The target is an acyl-CoA thioesterase from Phycisphaerae.

Target sequence: MAPETKGGAAASAPTPNAPTPTRGATRVRVRYCECDSMGVAHHASYVPWLEIGRTELLRATGVSYRTLESHGVFLVIVKLDVRYRRPIRYDDVVEVRTSVVGGSRVKIEHEYELVVVERDGEVKEEAVAAAATTLACVDGEGRVKELPGWLVAEETKRPRDGETK

Starting nanobody, numbered sequentially along the chain: QVQLVESGGGLVRTGGSLRLSCAASGSLFDENIWKWYRQAPGLQREWIATILLYSPNRYASSVEGRFTGSRENEETVYLYLNNLEPEDTAVYYCEVTDLETEETYWGQGTQVTVSS

Structure prediction before any mutation:
């Protein structure tokens, strides 16, 4: 008989085994199902690409989002902003450049730049969209809780230099 | 400051349905989380639903499959109560947590009474 647990809330948050990067890049190839009949990416397709970007940035720490959830830490989107500057097309390769830009003890703020890096077999460097998300840290019932300390953005934690080494 | 007002409660027979509304007024920042609670006479306030914008809503097991929440806009949420039972009789409250200020606001509640 497995020992009785009082829910996952008793488990400690997982700890990283690598530095916590604040920037990352991931490439995705635009699929047919992500586009309209003209081969232009549908506006809703951008949201999964943003998720890929921030999820892979977290994975670089050695702690996946699935691992956070198994320890009772859930990150939910509470704000999403996308600016569509130029069309993305079927079969483009888009690089999702993700940065942690702020937050609080309960929020993480990401910014994203979407860049077409390949189109029609040709190497490109065309910025086509910008986005931002705010994630809130919650428990399984959606009650706001503090992030693991290593996920709190440096700007939130760090006092301004007057005496700091 | 933010004020929340619930509405839509009333008397309904077992098996009936109601739609509750919760509307916010005042300076609520756009980064927020909405929840529904209820409190039956003599009991502690019970969490029943969390309304999420880009993820499936979460529900207490006692109401899952019967209650559905939705977000109408930045200032209004609904809770659809279906297949009501006498044990659903309670005052229903909405709650919003403003993530910028970290303040939590509660409504005054709306009474739901389910008769047999």

All structures and binding effects here are model predictions, and experiments might show otherwise.

The binder's Asn32 grazes target Val78, while its Arg58 rests on target Phe74 and Gly140 and hydrogen-bonds to the backbone of Asp139 and Gly140. Is predicted binding lower or higher after Asn32Asp + Arg58Val? Much lower, so the starting design remains our reference. No reliable pose emerges. Valine cannot make arginine's side-chain hydrogen bonds, but the new charge at binder position 32 could also be responsible.

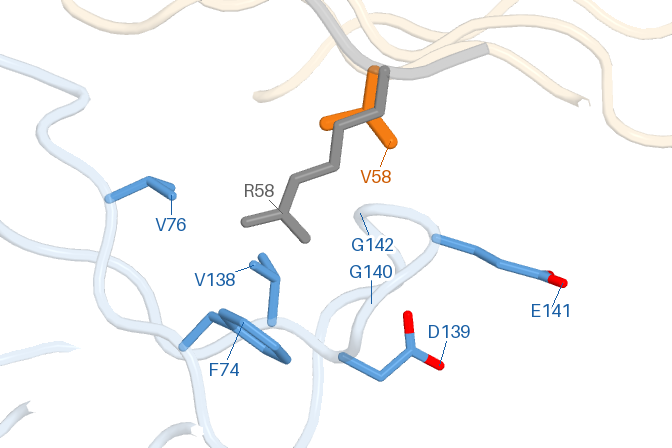
Arg58Val, with the old side chain gray, the new one orange, and target residues including Phe74, Asp139 and Gly140 blue. Dashes in these pictures mark polar contacts in a single prediction; some don't hold up in repeat predictions, and the text doesn't count them.

Binder Tyr54 lies against target Ile77 and Leu80, and binder Thr97 against target Val144. Would you estimate that Tyr54Phe + Thr97Trp strengthens, weakens or preserves binding? Weakens it greatly, by this estimate. The variant cannot be placed with confidence. Tryptophan may be too bulky beside Val144, though we cannot separate that from the loss of the tyrosine hydroxyl.

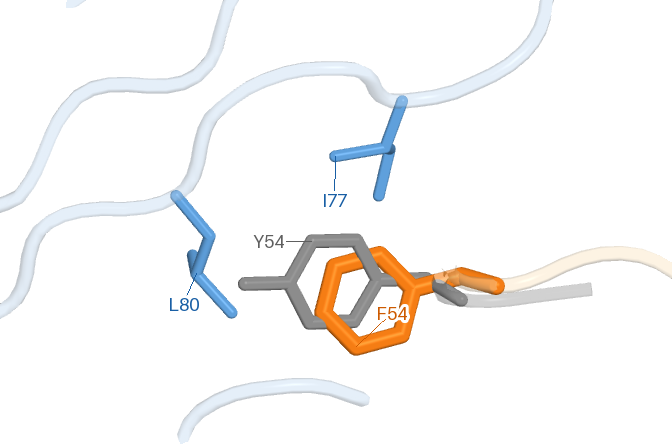
Tyr54Phe beside target Ile77 and Leu80.

Binder Glu31 touches target Val78, Lys79 and Thr134, hydrogen-bonds to Thr134 and forms a salt bridge with Lys107, despite the like charge of Glu109 nearby. Binder Leu99 contacts target Val78, Lys107, Ala136 and Val144. If Glu31Thr + Leu99Glu were the only difference from the reference, would binding remain the same? No, it is predicted to fall steeply. There is no dependable pose, but the pair probably gives up a salt bridge while pushing a charge into a largely nonpolar patch.

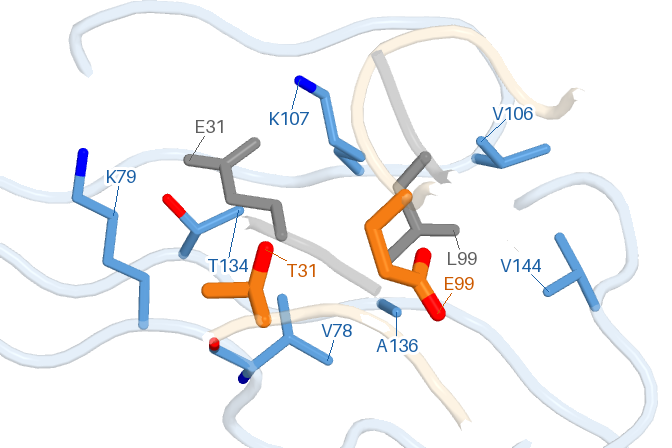
Glu31Thr + Leu99Glu laid onto the earlier design's pose, with target Val78, Lys107, Thr134, Ala136 and Val144.

Return to binder Asn32, at the edge of target Val78, and binder Arg58, on target Phe74, Asp139 and Gly140. Is computed binding lower or higher after Asn32Met + Arg58His? Lower. Methionine still only grazes Val78, histidine just brushes Gly140, and binder Leu99 loses contact with target Lys107. The shorter reach of histidine may contribute, although neither substitution is tested alone.

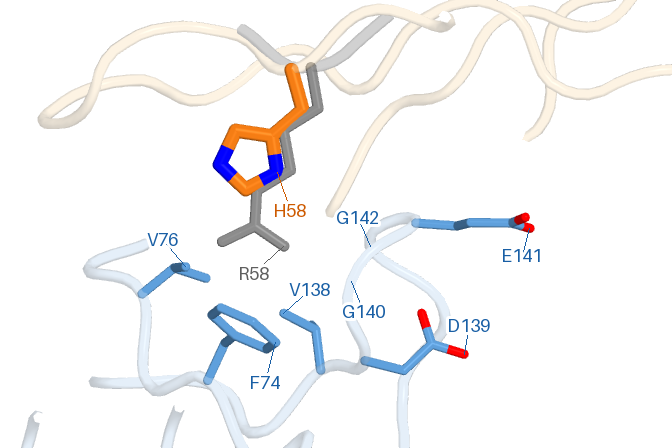
Arg58His with target Phe74, Val76 and the stretch from Val138 to Gly142.

Binder Asp30 leans on target Lys79 and forms a salt bridge with it, while binder Glu102 skims target Ser104 and Val106. What is your best estimate for Asp30Arg + Glu102Lys: stronger, weaker or preserved binding? Weaker, as modelled. Arg30 pairs with target Asp81 but sits against the positive Lys79, which now pairs with binder Glu31. Lys102 finds no steady partner. Binder Arg58 also loses its bond to target Asp139, and binder Thr97 leaves target Val144. Turning two acids into bases probably suits this lysine- and arginine-rich surface poorly.

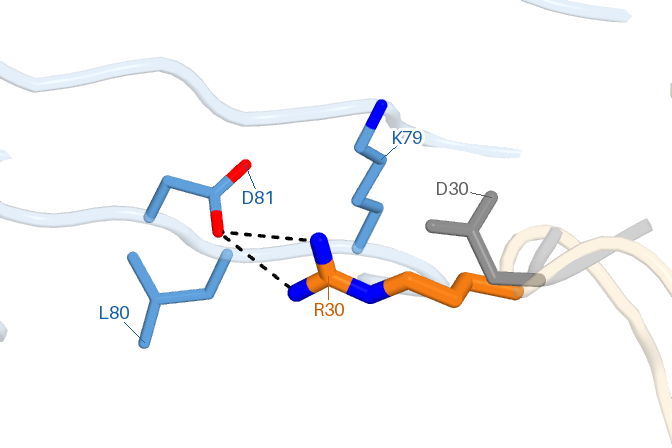
Asp30Arg near target Lys79, Leu80 and Asp81.

Neither Phe29 nor Ser55 of the binder touches the target consistently. With Phe29Ser + Ser55Asp as the only difference, would binding remain the same? No, it is predicted to increase, and this variant becomes the reference. Ser29 makes no steady contact, but Asp55 settles against target Val76 and hydrogen-bonds to the backbone of Ile77, while binder Arg58 stops resting on target Gly140. The added hold on the target's strand is a plausible cause, though Ser29 could help indirectly by reshaping CDR1.

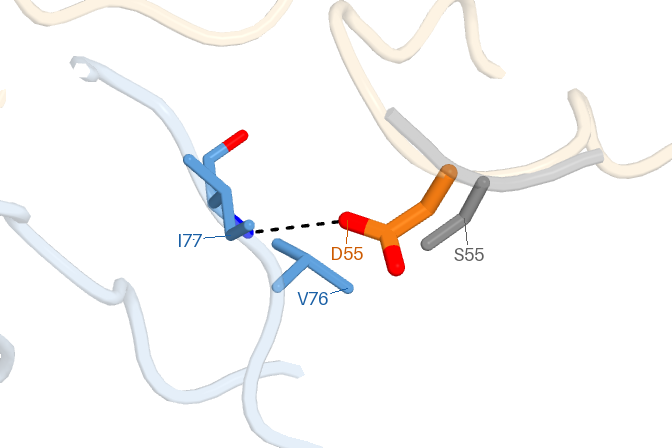
Ser55Asp beside target Val76 and Ile77.

Binder Glu31 still bonds with target Lys107 and Thr134, and binder Tyr54 still covers target Ile77 and Leu80. Is predicted binding lower or higher after Glu31Trp + Tyr54Phe? Far lower. No trustworthy pose is found, and an indole may simply not fit where glutamate did. Yet both variants carrying Phe54 have fared this way, so the missing hydroxyl is also a suspect.

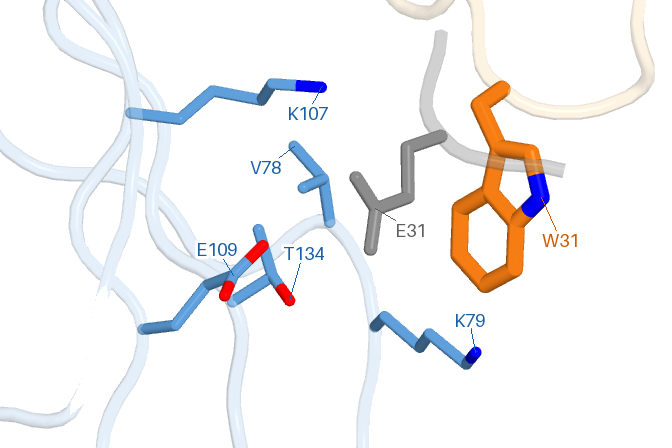
Glu31Trp among target Val78, Lys79, Lys107, Glu109 and Thr134.

Take the same Glu31, paired with target Lys107, together with binder Arg58, which touches target Phe74 and bonds to the backbone of Asp139 and Gly140. Would you expect Glu31Leu + Arg58Met to strengthen, weaken or preserve binding? Roughly preserve it, by this estimate, and the reference stays. Leu31 keeps contact with target Val78 and Lys79, while Met58 only skims its surroundings. Binder Asp30 lets go of Lys79, but binder Tyr54 spreads onto Val78 and Lys79. Nonpolar contact may offset the lost polar bonds, so neither Glu31 nor Arg58 appears indispensable.

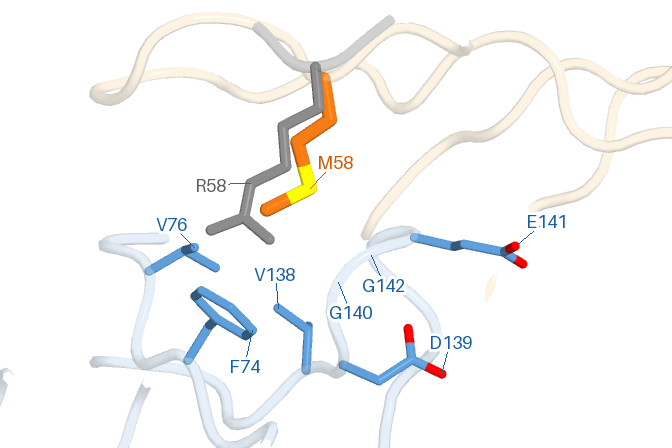
Arg58Met with target Phe74, Val76 and residues Val138 through Gly142.

Binder Leu52 sits on target Val76, and binder Thr104 has no lasting contact. If only Leu52Phe + Thr104Ser changed, would binding stay the same? No, computed binding increases, and both substitutions enter the reference. Phe52 reaches target Gly142 as well as Val76, binder Arg58 again rests on target Gly140, and the binder's new Ser104 stays uninvolved. The broader ring may fill this space better, though the pair shares the credit.

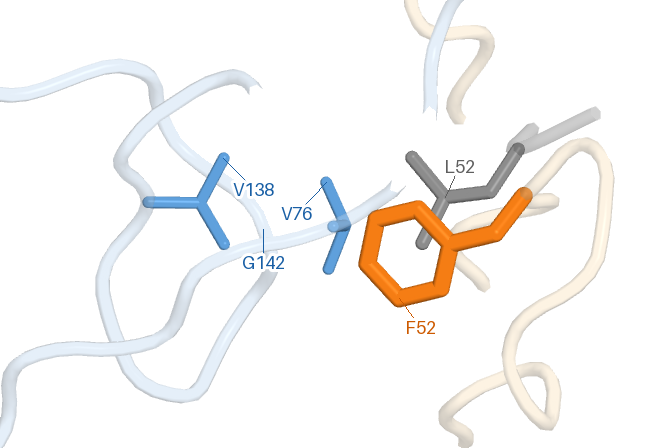
Leu52Phe near target Val76, Val138 and Gly142.

Binder Phe52 now spans target Val76 and Gly142, while binder Glu31 keeps its bonds to target Lys107 and Thr134. Is modelled binding lower or higher after Glu31Gln + Phe52Leu? Much lower. Gln31 retains the packing, but trades the salt bridge for a hydrogen bond to Lys107 and loses the bond to Thr134. Leu52 reaches only Val76. Binder Asp30 and Leu53 stop packing against target Lys79 and Val78 respectively, and binder Arg58 loses its bond to target Asp139. Removing the charge and the ring together seems to loosen the interface broadly.

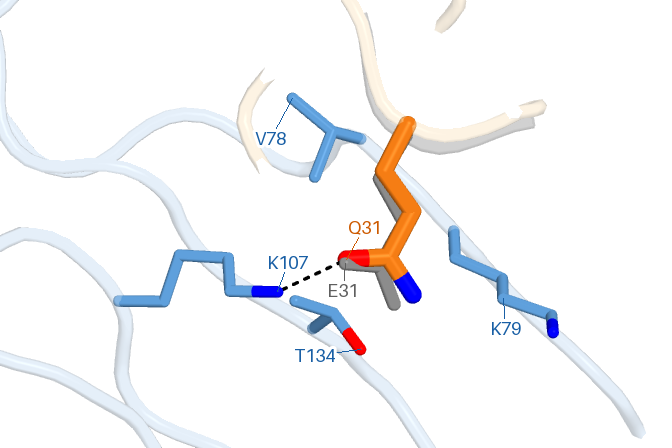
Glu31Gln with target Val78, Lys79, Lys107 and Thr134.

Binder Glu31 lies near target Lys79 and Lys107, and binder Arg58 engages target Phe74, Asp139 and Gly140. By your estimate, does Glu31Arg + Arg58His strengthen, weaken or preserve binding? Weakens it sharply, in the prediction. Arg31 keeps the packing and the hydrogen bond to target Thr134, but loses the salt bridge and brings a positive charge close to Lys79. His58 retains all its predecessor's contacts except the Asp139 bond, and binder Phe52 gains target Val138. With so much intact, charge reversal is the likelier cause.

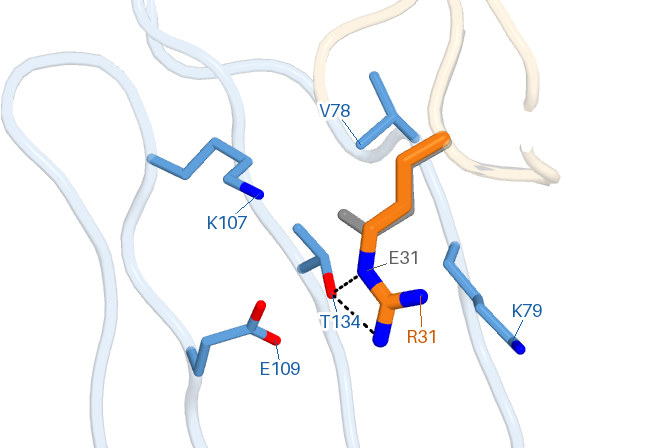
Glu31Arg among target Val78, Lys79, Lys107, Glu109 and Thr134.

Consider again binder Glu31, which reaches target Thr134 and Lys107, and binder Phe52, on target Val76 and Gly142. If Glu31Asp + Phe52Leu were the only difference, would binding remain the same? No, it is predicted to decrease greatly. Asp31 touches target Val78 and forms salt bridges with both Lys79 and Lys107, but misses Thr134. Binder Asp30 loses Lys79, binder Leu53 loses Val78, and Leu52 contacts only Val76. The shorter acid may compete with its neighbour for Lys79, compounding the loss of the ring.

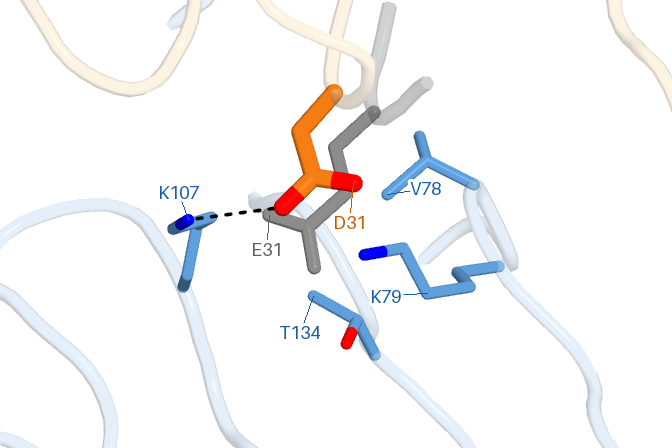
Glu31Asp with target Val78, Lys79, Lys107 and Thr134.

Binder Phe52 and Asp55 share target Val76, with the first also touching Gly142 and the second bonding to the Ile77 backbone. Is predicted binding lower or higher after Phe52Tyr + Asp55Ser? Neither; it is essentially the same, and the reference stands. Tyr52 keeps only Val76, and Ser55 keeps only the backbone bond. Binder Leu53 leaves target Val78, and binder Arg58 releases target Phe74 and Asp139. Binder Tyr54 extends onto target Val78 and Lys79, which may compensate.

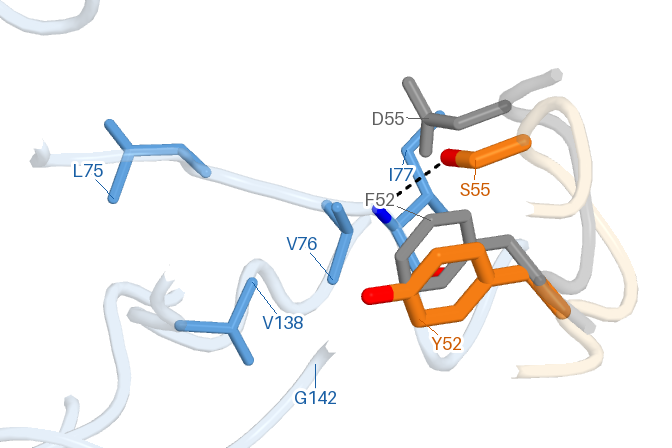
Phe52Tyr + Asp55Ser near target Leu75, Val76, Ile77, Val138 and Gly142.

Binder Asp30 pairs with target Lys79, while binder Thr50 bonds to the backbone of target Glu141 and nestles against Gly142. Would you estimate that Asp30Trp + Thr50Tyr strengthens, weakens or preserves binding? Weakens it severely, by this estimate. No convincing pose results. Two large rings replace small polar side chains, probably crowding the target as well as removing those bonds.

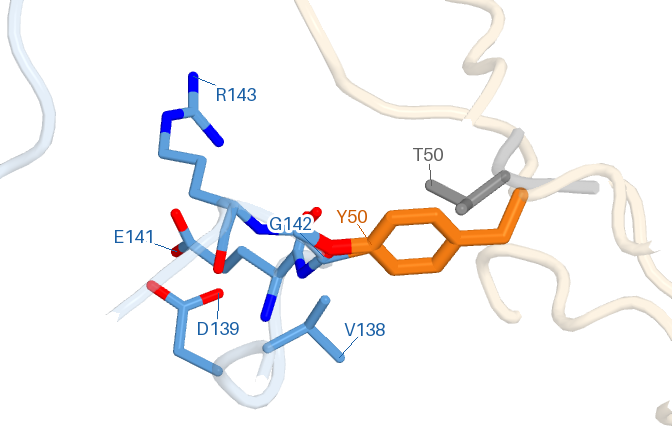
Thr50Tyr beside target Val138, Asp139, Glu141, Gly142 and Arg143.

Binder Trp34 has no steady contact, and binder Phe52 touches target Val76 and Gly142. With only Trp34Met + Phe52Tyr changed, would binding remain the same? No, it is predicted to increase, giving a new reference. Met34 makes no steady contact, and Tyr52 touches only Val76. Binder Leu53, Tyr54 and Arg58 change contacts just as in the earlier Tyr52 variant, and binder Lys35 now meets Gly142. Retaining Asp55 or repacking the nanobody around Met34 may make the difference, but the contacts do not settle it.

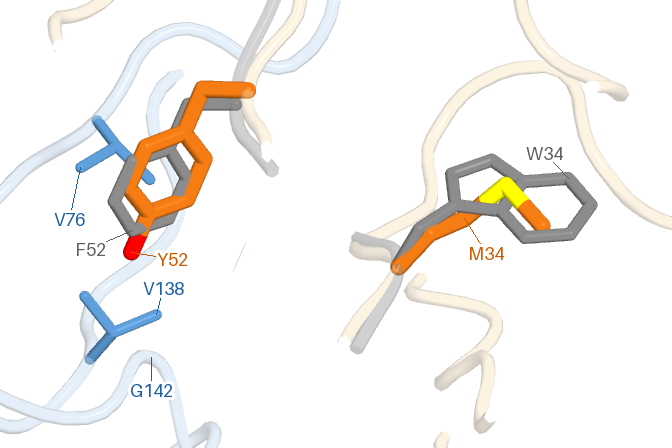
Trp34Met + Phe52Tyr, with target Val76, Val138 and Gly142.

This last variant is the best overall, with predicted binding far better than the start and a confidently modelled interface. It carries Phe29Ser + Trp34Met + Leu52Tyr + Ser55Asp + Thr104Ser.

Final sequence: QVQLVESGGGLVRTGGSLRLSCAASGSLSDENIMKWYRQAPGLQREWIATIYLYDPNRYASSVEGRFTGSRENEETVYLYLNNLEPEDTAVYYCEVTDLETEESYWGQGTQVTVSS

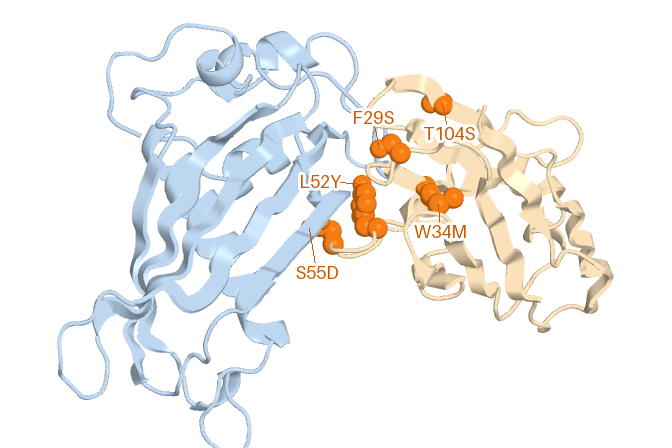
The final complex, target pale blue and binder pale orange, with side chains that differ from the start as orange spheres.

So what does this target want from a binder? The predictions favor a CDR2 that covers the target strand from Val76 to Leu80, with an aromatic ring at binder position 52, tyrosine at 54, and a small hydrogen-bonding side chain such as aspartate at 55. They favor binder Asp30 and Glu31 facing target Lys79 and Lys107, although leucine at 31 is tolerated alongside Met58. The best design also keeps binder Trp47 and Thr50 bonded to the backbone of target Glu141, Thr97 and Leu99 against target Val144, and Glu102 paired with target Arg105. Binder Arg58 seems less central, since it ends without a firm contact.

The predictions disfavor positive charge at binder positions 30 and 31, bulky rings at 30, 31, 50 and 97, an acid at 99, and phenylalanine at 54. Even glutamine or aspartate at 31 fares badly when leucine returns at 52. Because every substitution comes paired with another, each of these preferences remains an inference.